The target was a bacterial DUF86 domain-containing protein.

Target sequence: MKSDREFLRHIIDEIQFVMRETRGLTFDAFMKDEKLKRACTRSLEIIGEASKNLSAGLKKRHKDVQWKKLAGMRDKIIHFYFGVNWDIVWDVIEKRLPDLKDKVEKILQEEDGLKQGIARP

Starting nanobody, numbered sequentially along the chain: QVQLVESGGGLVQAGGSLRLSCAASGSISDFLSMGWYRQAPGKQRELVAAIYSTGRIKYADSVKGRFTLSRDNAKNTVYLQMNSLKPEDTAVYYCNVLDDDDYWGQGTQVTVSS

Modelled complex:
């Protein structure tokens, strides 16, 4: 059974992969790299799935993250009629992931600090 | 819950103009995309224009230079200005908002006569 910390680390690991592999790329360069497109889509799916497994308590303590949007990532990227929406994939990578990474890292630190503080009589 | 209300469709002669409006109700901050799709009889629904959360706007090739998408954040409204209309633009036009869910309007008919 995985803990909230394990799921948070999975989210961070996937974000770091995507950010590293897309650093310095343009949208046009991204669109020409079929392997990278598939890898990034998979990473976004893993991020969304891991977020579904986080406890309700953690999500309630950290409402600055849009947990519903994150959990629904796959459905937002893929439309039945249109396939993968690469403009949305790229906007998530470029504009959303850096902020999400910072927030999840802060959550991990705060959750560790809360355990230390709560253990006091 | 988001509800979408389209307006501005109608009958117009080729070469004419129409402006479609889509007003969104409820809490609609932080959209991933907002825009317009269309569906002609016997054809699949296709993208016309969309604005993404970054401010980037994408147009279908068939409407570039003729249609302009704009947004009024204060009114939660997106507009499609359609100029130089052609009979091929005849379709039901649907407003689409992607946020937590994929929201669609009921559609507004645009008919362009020759």
């Amino acid at each position: 059974m995985k803990s909230d910390r394990e799921f948070l680390r999975h989210i961070i690991d996937e974000i770091q992969f995507v950010m590293r592999e897309t650093r310095g790329l343009t949208f046009d360069a991204f669109m020409k790299d079929e392997k990278l497109k598939r890898a990034c889509t998979r990473s976004l799916e893993i991020i969304g799935e891991a977020s579904k497994n986080l406890s309700a308590g953690l999500k309630k303590r950290h409402k600055d993250v849009q947990w519903k949007k994150l959990a629904g990532m796959r459905d937002k990227i893929i439309h039945f009629y249109f396939g993968v929406n690469w403009d949305i994939v790229w906007d998530v990578i470029e504009k959303r992931l850096p902020d999400l990474k910072d927030k999840v890292e802060k959550i991990l630190q705060e959750e560790d600090g809360l355990k230390q503080g709560i253990a006091r009589p | 819950q988001v509800q979408l209300v389209e307006s501005g469709g109608g009958l117009v002669q080729a070469g004419g103009s129409l402006r479609l409006s889509c007003a969104a109700s409820g809490s609609i901050s932080d959209f991933l995309s907002m825009g317009w799709y269309r569906q002609a009889p016997g054809k699949q629904r296709e993208l016309v224009a969309a604005i993404y959360s970054t401010g980037r706007i994408k147009y279908a090739d068939s409407v570039k230079g003729r249609f302009t998408l704009s947004r009024d954040n204060a009114k939660n409204t997106v507009y499609l200005q359609m100029n130089s209309l052609k009979p091929e633009d005849t379709a039901v036009y649907y407003c689409n908002v992607l946020d937590d869910d994929d929201y669609w309007g009921q559609g507004t008919q645009v008919t362009v006569s020759s």

All structures were predicted, and every outcome reflects a computed assessment of the modelled interface rather than a measurement.

The variant D30I/S33K, in CDR1, was predicted to be damaging. The binder's D30 had formed salt bridges with target K69 and R96 and a hydrogen bond with target Q66, whereas binder S33 only grazed target I88. The variant could not be placed reliably on the target. Removing an acid and adding a base near positive target residues may both have contributed, and the starting design remained the running best.

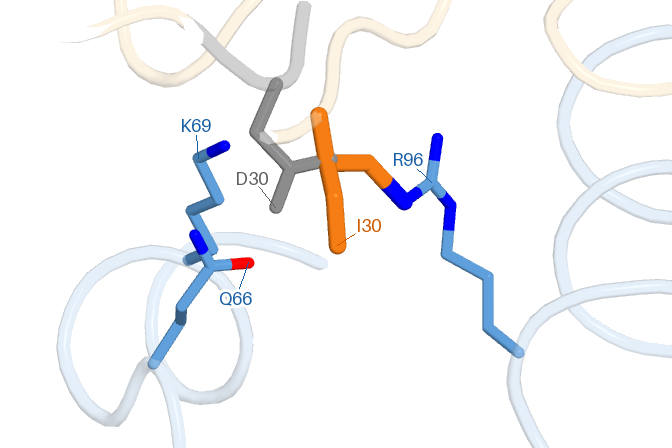
D30I, with the old side chain in gray, the new one in orange and target residues Q66, K69 and R96 in blue. In every panel, a dashed line is a polar contact in that particular model; the text follows the consensus of the predictions, so the two can differ.

L32F, also in CDR1, was computed to be favorable. The leucine had rested against target K76, and the phenylalanine additionally reached target K69, I88 and R96. The larger ring probably covered more nonpolar surface, including the hydrocarbon stems of the basic side chains. Although binder D30 lost its salt bridge to target K69 and binder D99 its backbone hydrogen bond to target K76, this variant became the running best.

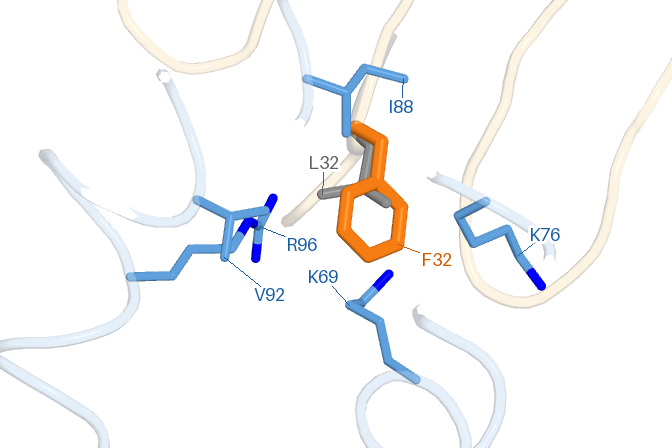
L32F with target K69, K76, I88, V92 and R96.

In CDR3, L98K was predicted to be damaging and was not kept. Both leucine and lysine lay against target K76, so the contacts alone did not explain the decline. Placing a positive charge beside a target lysine was a plausible cause.

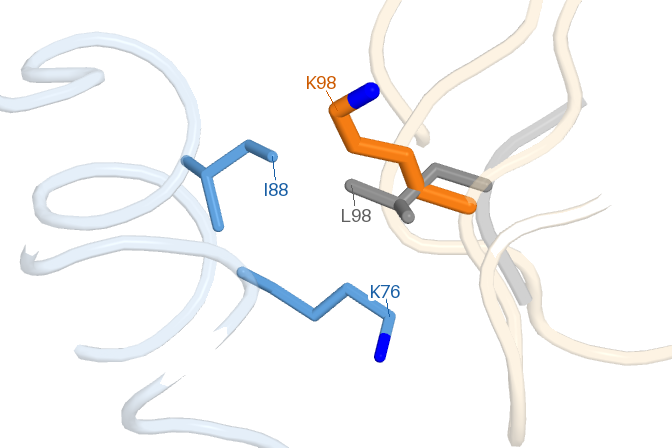
L98K beside target K76 and I88.

Y52L/D102E, spanning CDR2 and CDR3, was predicted to be strongly advantageous. Binder Y52 had contacted target D87 and I88, while the leucine lay against D87 and D91. Binder D102 had made no consistent contact, but the longer glutamate reached target F80. Elsewhere, binder F32 exchanged target K76 for the hydrophobic M73 and I77, and binder D30 regained its salt bridge to target K69, although binder R56 lost a hydrogen bond to the backbone of target D87. These shifts suggested better seating of the whole nanobody, which could not be credited to either replacement alone. Both joined L32F in the running best.

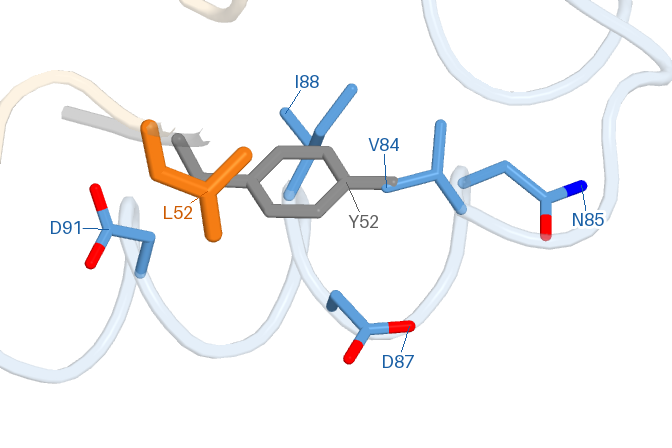
Y52L with target V84, N85, D87, I88 and D91.

F32T/D99N was computed to be highly unfavorable. In the running best, binder F32 sat among target K69, M73, I77, I88, V92 and R96, and binder D99 formed a salt bridge with K69. No dependable model of the new complex emerged. Threonine was probably too small for the ring's site, and asparagine lacked the charge for the salt bridge, but their effects were not separated.

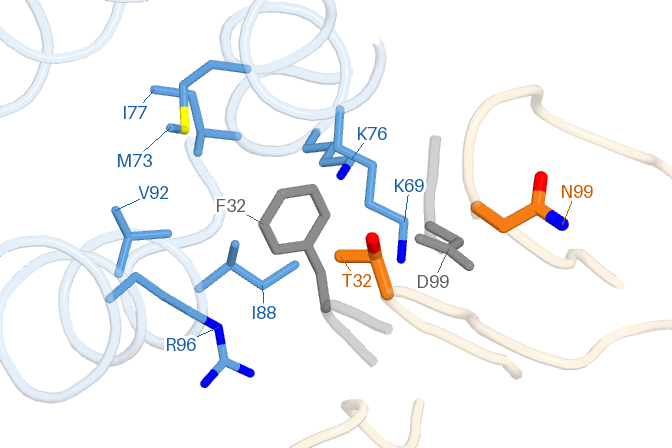
F32T/D99N amid target K69, M73, K76, I77, I88, V92 and R96.

The single CDR3 replacement L98G was predicted to be severely damaging. The binder's leucine now leaned on target F80, and with glycine the nanobody's position became uncertain. Deleting the side chain presumably removed hydrophobic contact and may also have loosened the loop.

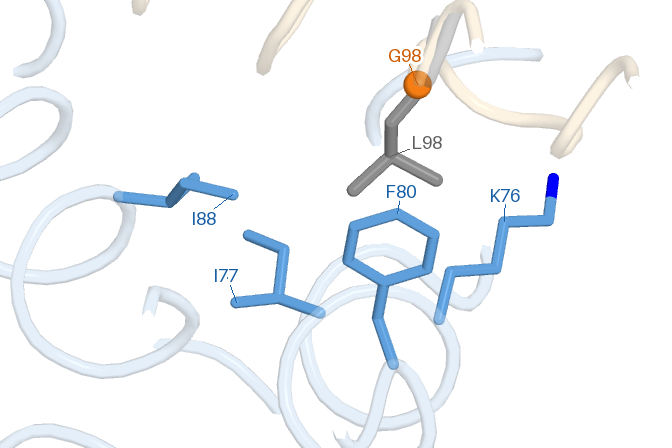
L98G, overlaid on the pose of the running best, with target K76, I77, F80 and I88.

For D30T/T54D, the computed effect was strongly unfavorable. Binder D30 had paired with target K69 and R96, while T54, in CDR2, hydrogen-bonded to target D91 and lay against K95. The variant had no well-defined placement. Threonine could not supply the salt bridges at position 30, and aspartate at position 54 put a negative charge near target D91, so either could have been responsible.

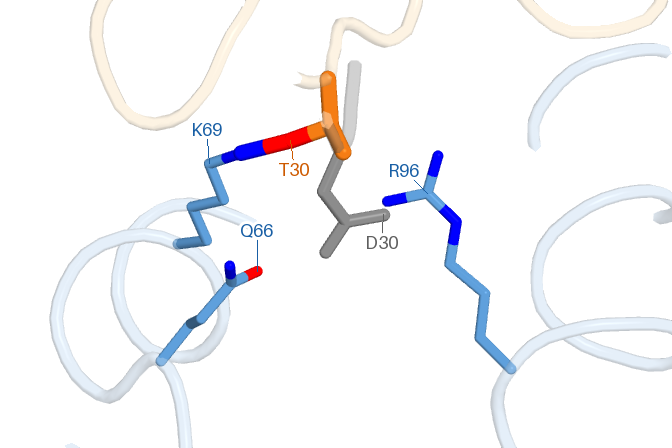
D30T near target Q66, K69 and R96.

F32P/K58H was predicted to be very damaging. Binder F32 had occupied the site around target M73, I77 and I88. Binder K58, in CDR2, had formed a salt bridge with target D87 and a hydrogen bond to the backbone of target G83. The variant's contacts could not be established. Proline removed the aromatic ring and might distort CDR1, while the shorter, mostly neutral histidine was probably a poor substitute for lysine.

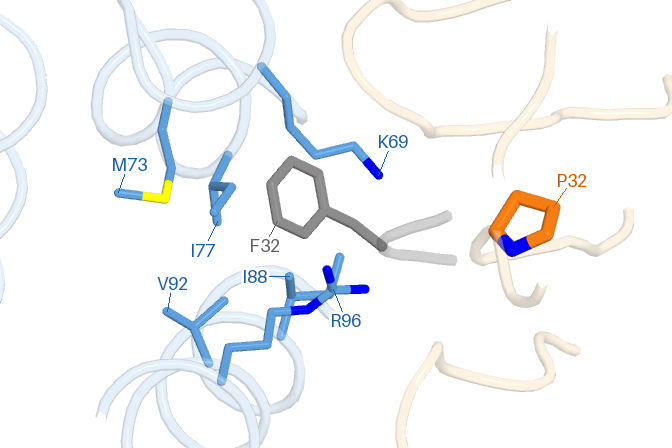
F32P, superimposed on the running best's pose, among target K69, M73, I77, I88, V92 and R96.

The pairing S33N/L98Y was computed to be highly unfavorable. Binder S33 and L98 had rested on target I88 and F80, respectively, and the variant yielded no trustworthy arrangement of the two proteins. Each replacement brought extra bulk and a polar group toward a hydrophobic surface, which may have crowded it.

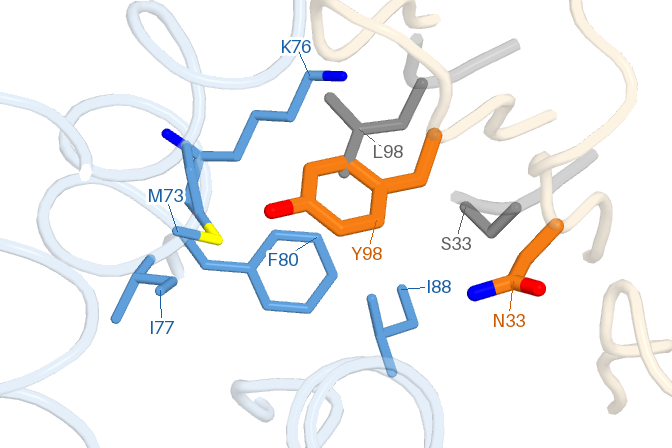
S33N/L98Y with target M73, K76, I77, F80 and I88.

L98Y/D101W, both in CDR3, was predicted to be severely damaging. Where the leucine had touched target F80, the tyrosine lay against F80, Y81 and V84 and hydrogen-bonded to the backbone of F80 and F82. The tryptophan, like the aspartate before it, only brushed target K76. Meanwhile, binder F32 lost target M73 and I77, and binder S33 lost target I88. The new CDR3 contacts appeared to come at the expense of CDR1, though neither replacement was tested alone.

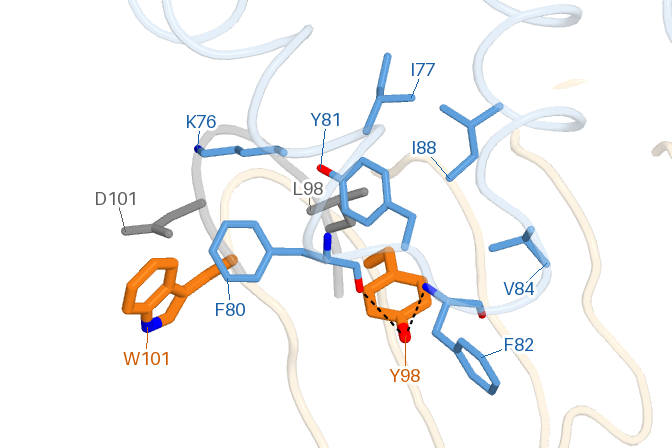
L98Y/D101W with target K76, I77, F80, Y81, F82, V84 and I88.

S33A, in CDR1, was computed to be unfavorable. Alanine kept the serine's contact with target I88, and the binder made some new contacts, including L47 with target G83. However, binder D30 lost its salt bridge to target K69, binder F32 lost target I77, and binder R45 lost target F82. The serine hydroxyl may have helped position the loop, although its contacts did not show how.

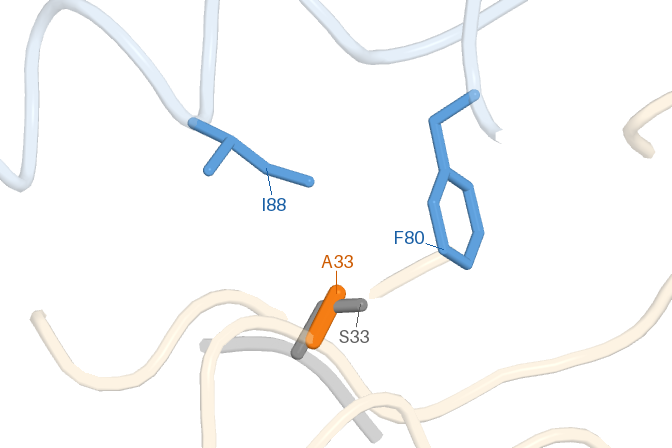
S33A next to target F80 and I88.

With L98M, the predicted effect was strongly damaging. Methionine contacted target K76 and F82 instead of F80. Binder F32 and D100 gained contacts with target lysines, but F32 left target I77, binder Y37 left target F80, and binder D30 lost its salt bridge to target K69. Hydrophobicity alone was apparently insufficient here, and the flexible, unbranched side chain may have supported the surrounding interface less well.

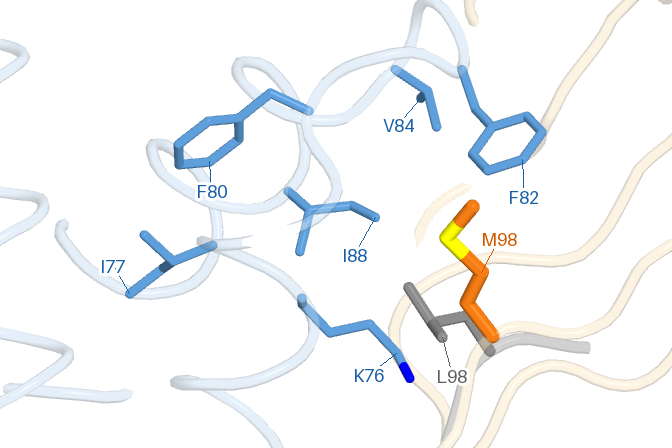
L98M among target K76, I77, F80, F82, V84 and I88.

T54L/N96M, in CDR2 and CDR3, was computed to be very unfavorable. Leucine stayed against target D91 and K95 but could not make the threonine's hydrogen bond to D91. Methionine retained the asparagine's contact with target F80. Binder R56 traded its salt bridges with target D91 and E94 for one with D87, and binder D30 lost its bridge to target K69. Disruption of the polar network around D91 was a possible cause, but a contribution from N96M could not be excluded.

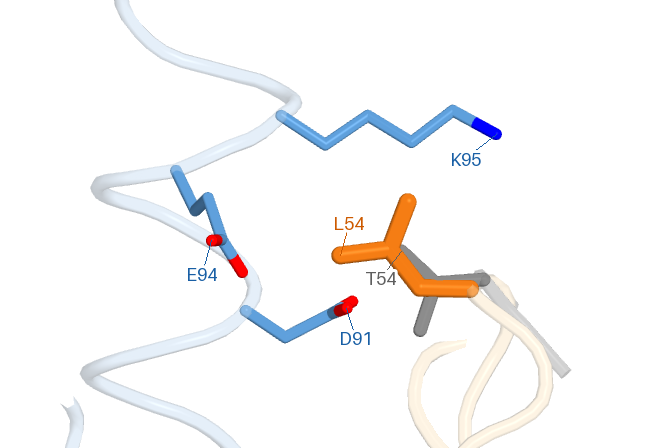
T54L beside target D91, E94 and K95.

On its own, T54R was predicted to be severely damaging. The threonine had hydrogen-bonded to target D91, and the arginine variant could not be positioned with any certainty. Although acidic target residues lay nearby, so did target K95 and the binder's own R56. A long, positive side chain may therefore have met both crowding and repulsion.

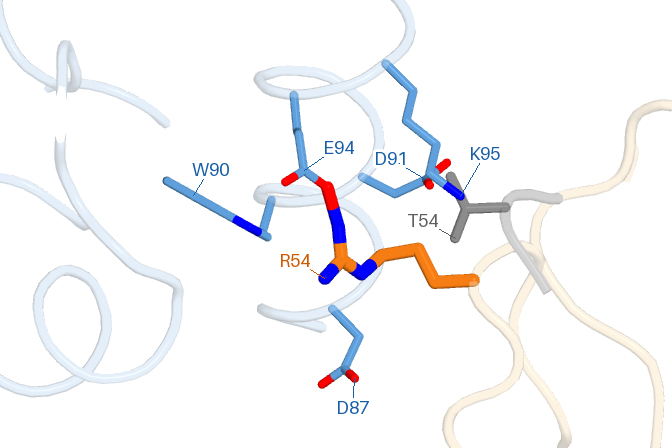
T54R with target D87, W90, D91, E94 and K95.

In CDR1, F31T was computed to be strongly unfavorable. Binder F31 had engaged the target only through a backbone hydrogen bond to R96, yet the threonine variant gave no reliable complex. The lost ring had no target contact to explain this, which suggested a role in supporting the loop's shape.

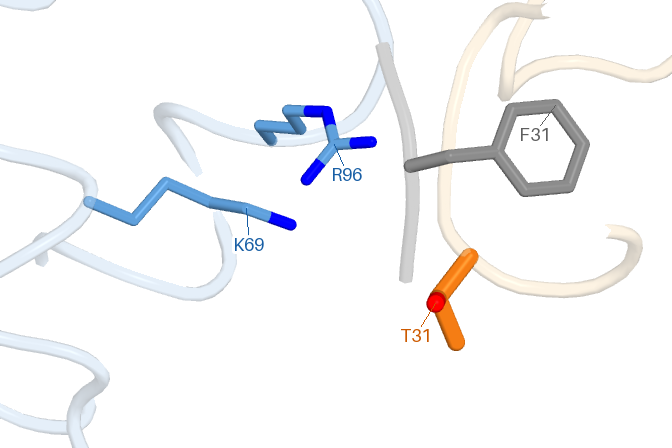
F31T, laid onto the pose of the running best, with target K69 and R96.

F31L was predicted to be highly damaging as well. Leucine preserved the backbone hydrogen bond to target R96, but the neighboring binder F32 lost target M73 and I77, and binder Y37 lost target F80. Since neither a polar nor an aliphatic side chain could stand in, the ring at position 31 probably helped present F32 to the target.

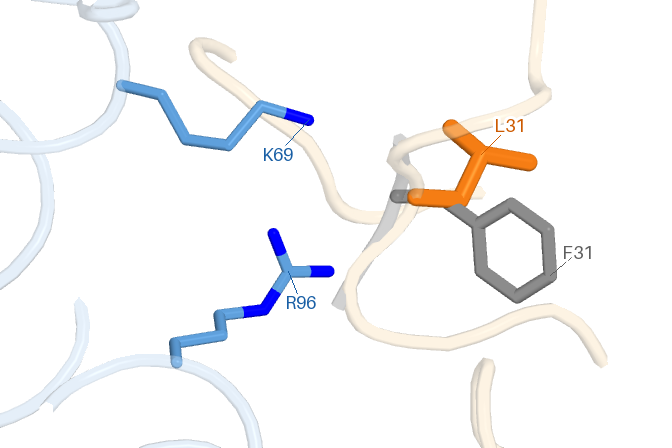
F31L near target K69 and R96.

The computed outcome of F32S/R56G was very unfavorable. Binder F32 had filled the largely hydrophobic site between target helices, and binder R56, in CDR2, had formed salt bridges with target D91 and E94. The variant's placement was unresolved. Serine and glycine were presumably too small to reproduce either interaction, and their separate costs remained unknown.

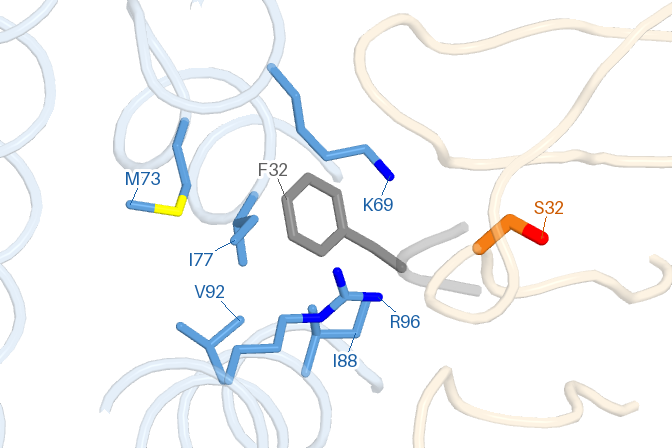
F32S, overlaid on the running best's pose, with target K69, M73, I77, I88, V92 and R96.

D100Y, in CDR3, was predicted to be strongly damaging. Tyrosine kept the aspartate's backbone hydrogen bond to target K76 and added contacts with target K69 and M73. Binder L47 and L98 also gained contacts, but binder D30 and F32 both lost their hold on target K69. The ring seemed to compete with CDR1 for that lysine, and the replacement also removed a negative charge near a basic surface.

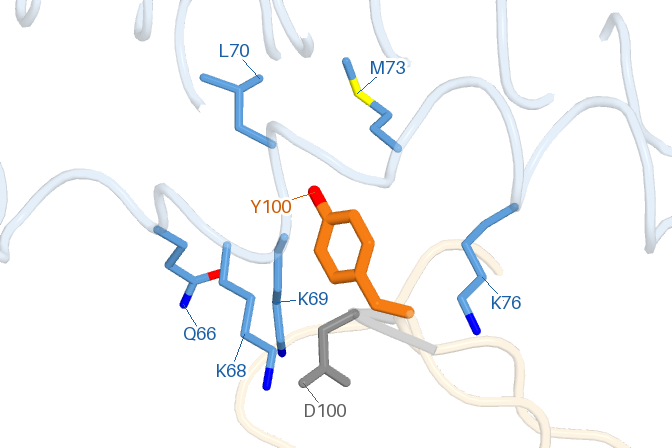
D100Y with target Q66, K68, K69, L70, M73 and K76.

L98F was predicted to be tolerated, with essentially no net change. Phenylalanine kept the leucine's contact with target F80 and extended to target K76, I77 and I88. Binder D100 and D101 gained salt bridges to target K76, while binder D99 lost its bridge to target K69. The ring appeared to suit this hydrophobic surface, but the extra contacts brought no computed benefit, and the running best kept its leucine.

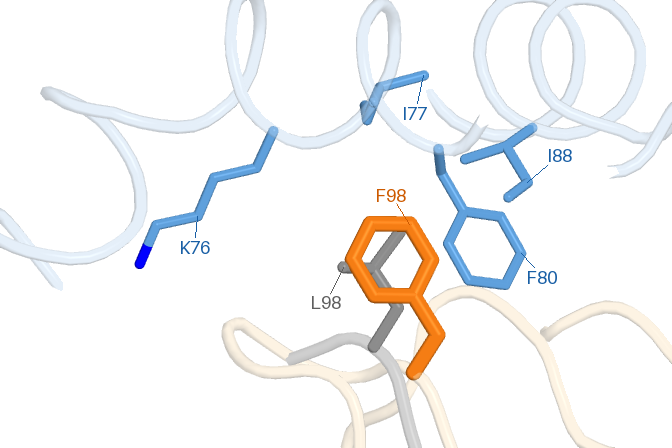
L98F among target K76, I77, F80 and I88.

The best design overall carried L32F/Y52L/D102E. It was predicted to be strongly advantageous relative to the starting nanobody, and its interface was modelled with moderate confidence.

Final sequence: QVQLVESGGGLVQAGGSLRLSCAASGSISDFFSMGWYRQAPGKQRELVAAILSTGRIKYADSVKGRFTLSRDNAKNTVYLQMNSLKPEDTAVYYCNVLDDDEYWGQGTQVTVSS

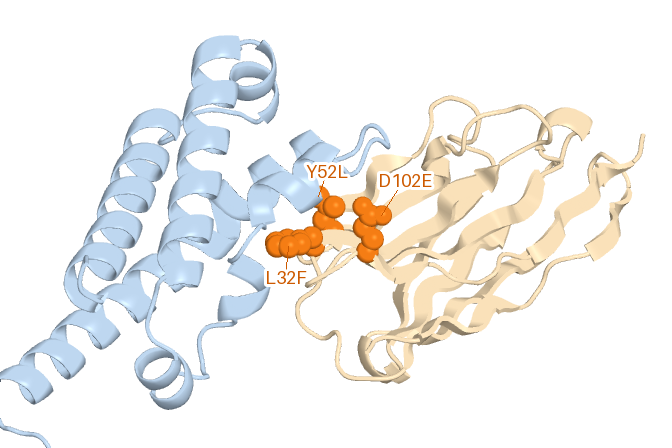
The final complex, with the target in pale blue, the binder in pale orange and the side chains that differ from the start as orange spheres.

Taken together, the predictions favored a hydrophobic center flanked by complementary charges. At the center, phenylalanine at binder position 32 fitted among target M73, I77, I88 and V92, apparently supported by binder F31 and S33. Target loop residues F80 and F82 were covered by the binder's framework residues Y37, R45, L47 and W104, together with N96, L98 and E102 in CDR3. Position 98 accepted leucine or phenylalanine, but not lysine, glycine or methionine, and both tyrosine-containing variants fared poorly. Leucine at 52 and glutamate at 102 were favored as a pair.

On the flanks, the favored models placed acidic binder D30 and D99 against target K69, with D30 also reaching target R96, and basic binder R56 and K58 against target D87, D91 and E94. A small hydrogen-bonding side chain at binder position 54 suited target D91. Evidence for these charged binder residues came from paired replacements, and individual salt bridges to K69 could be lost without a net penalty. The predictions argued against shrinking the rings at binder positions 31 and 32, introducing arginine at 54, and adding CDR3 bulk that gained local contacts while dislodging CDR1.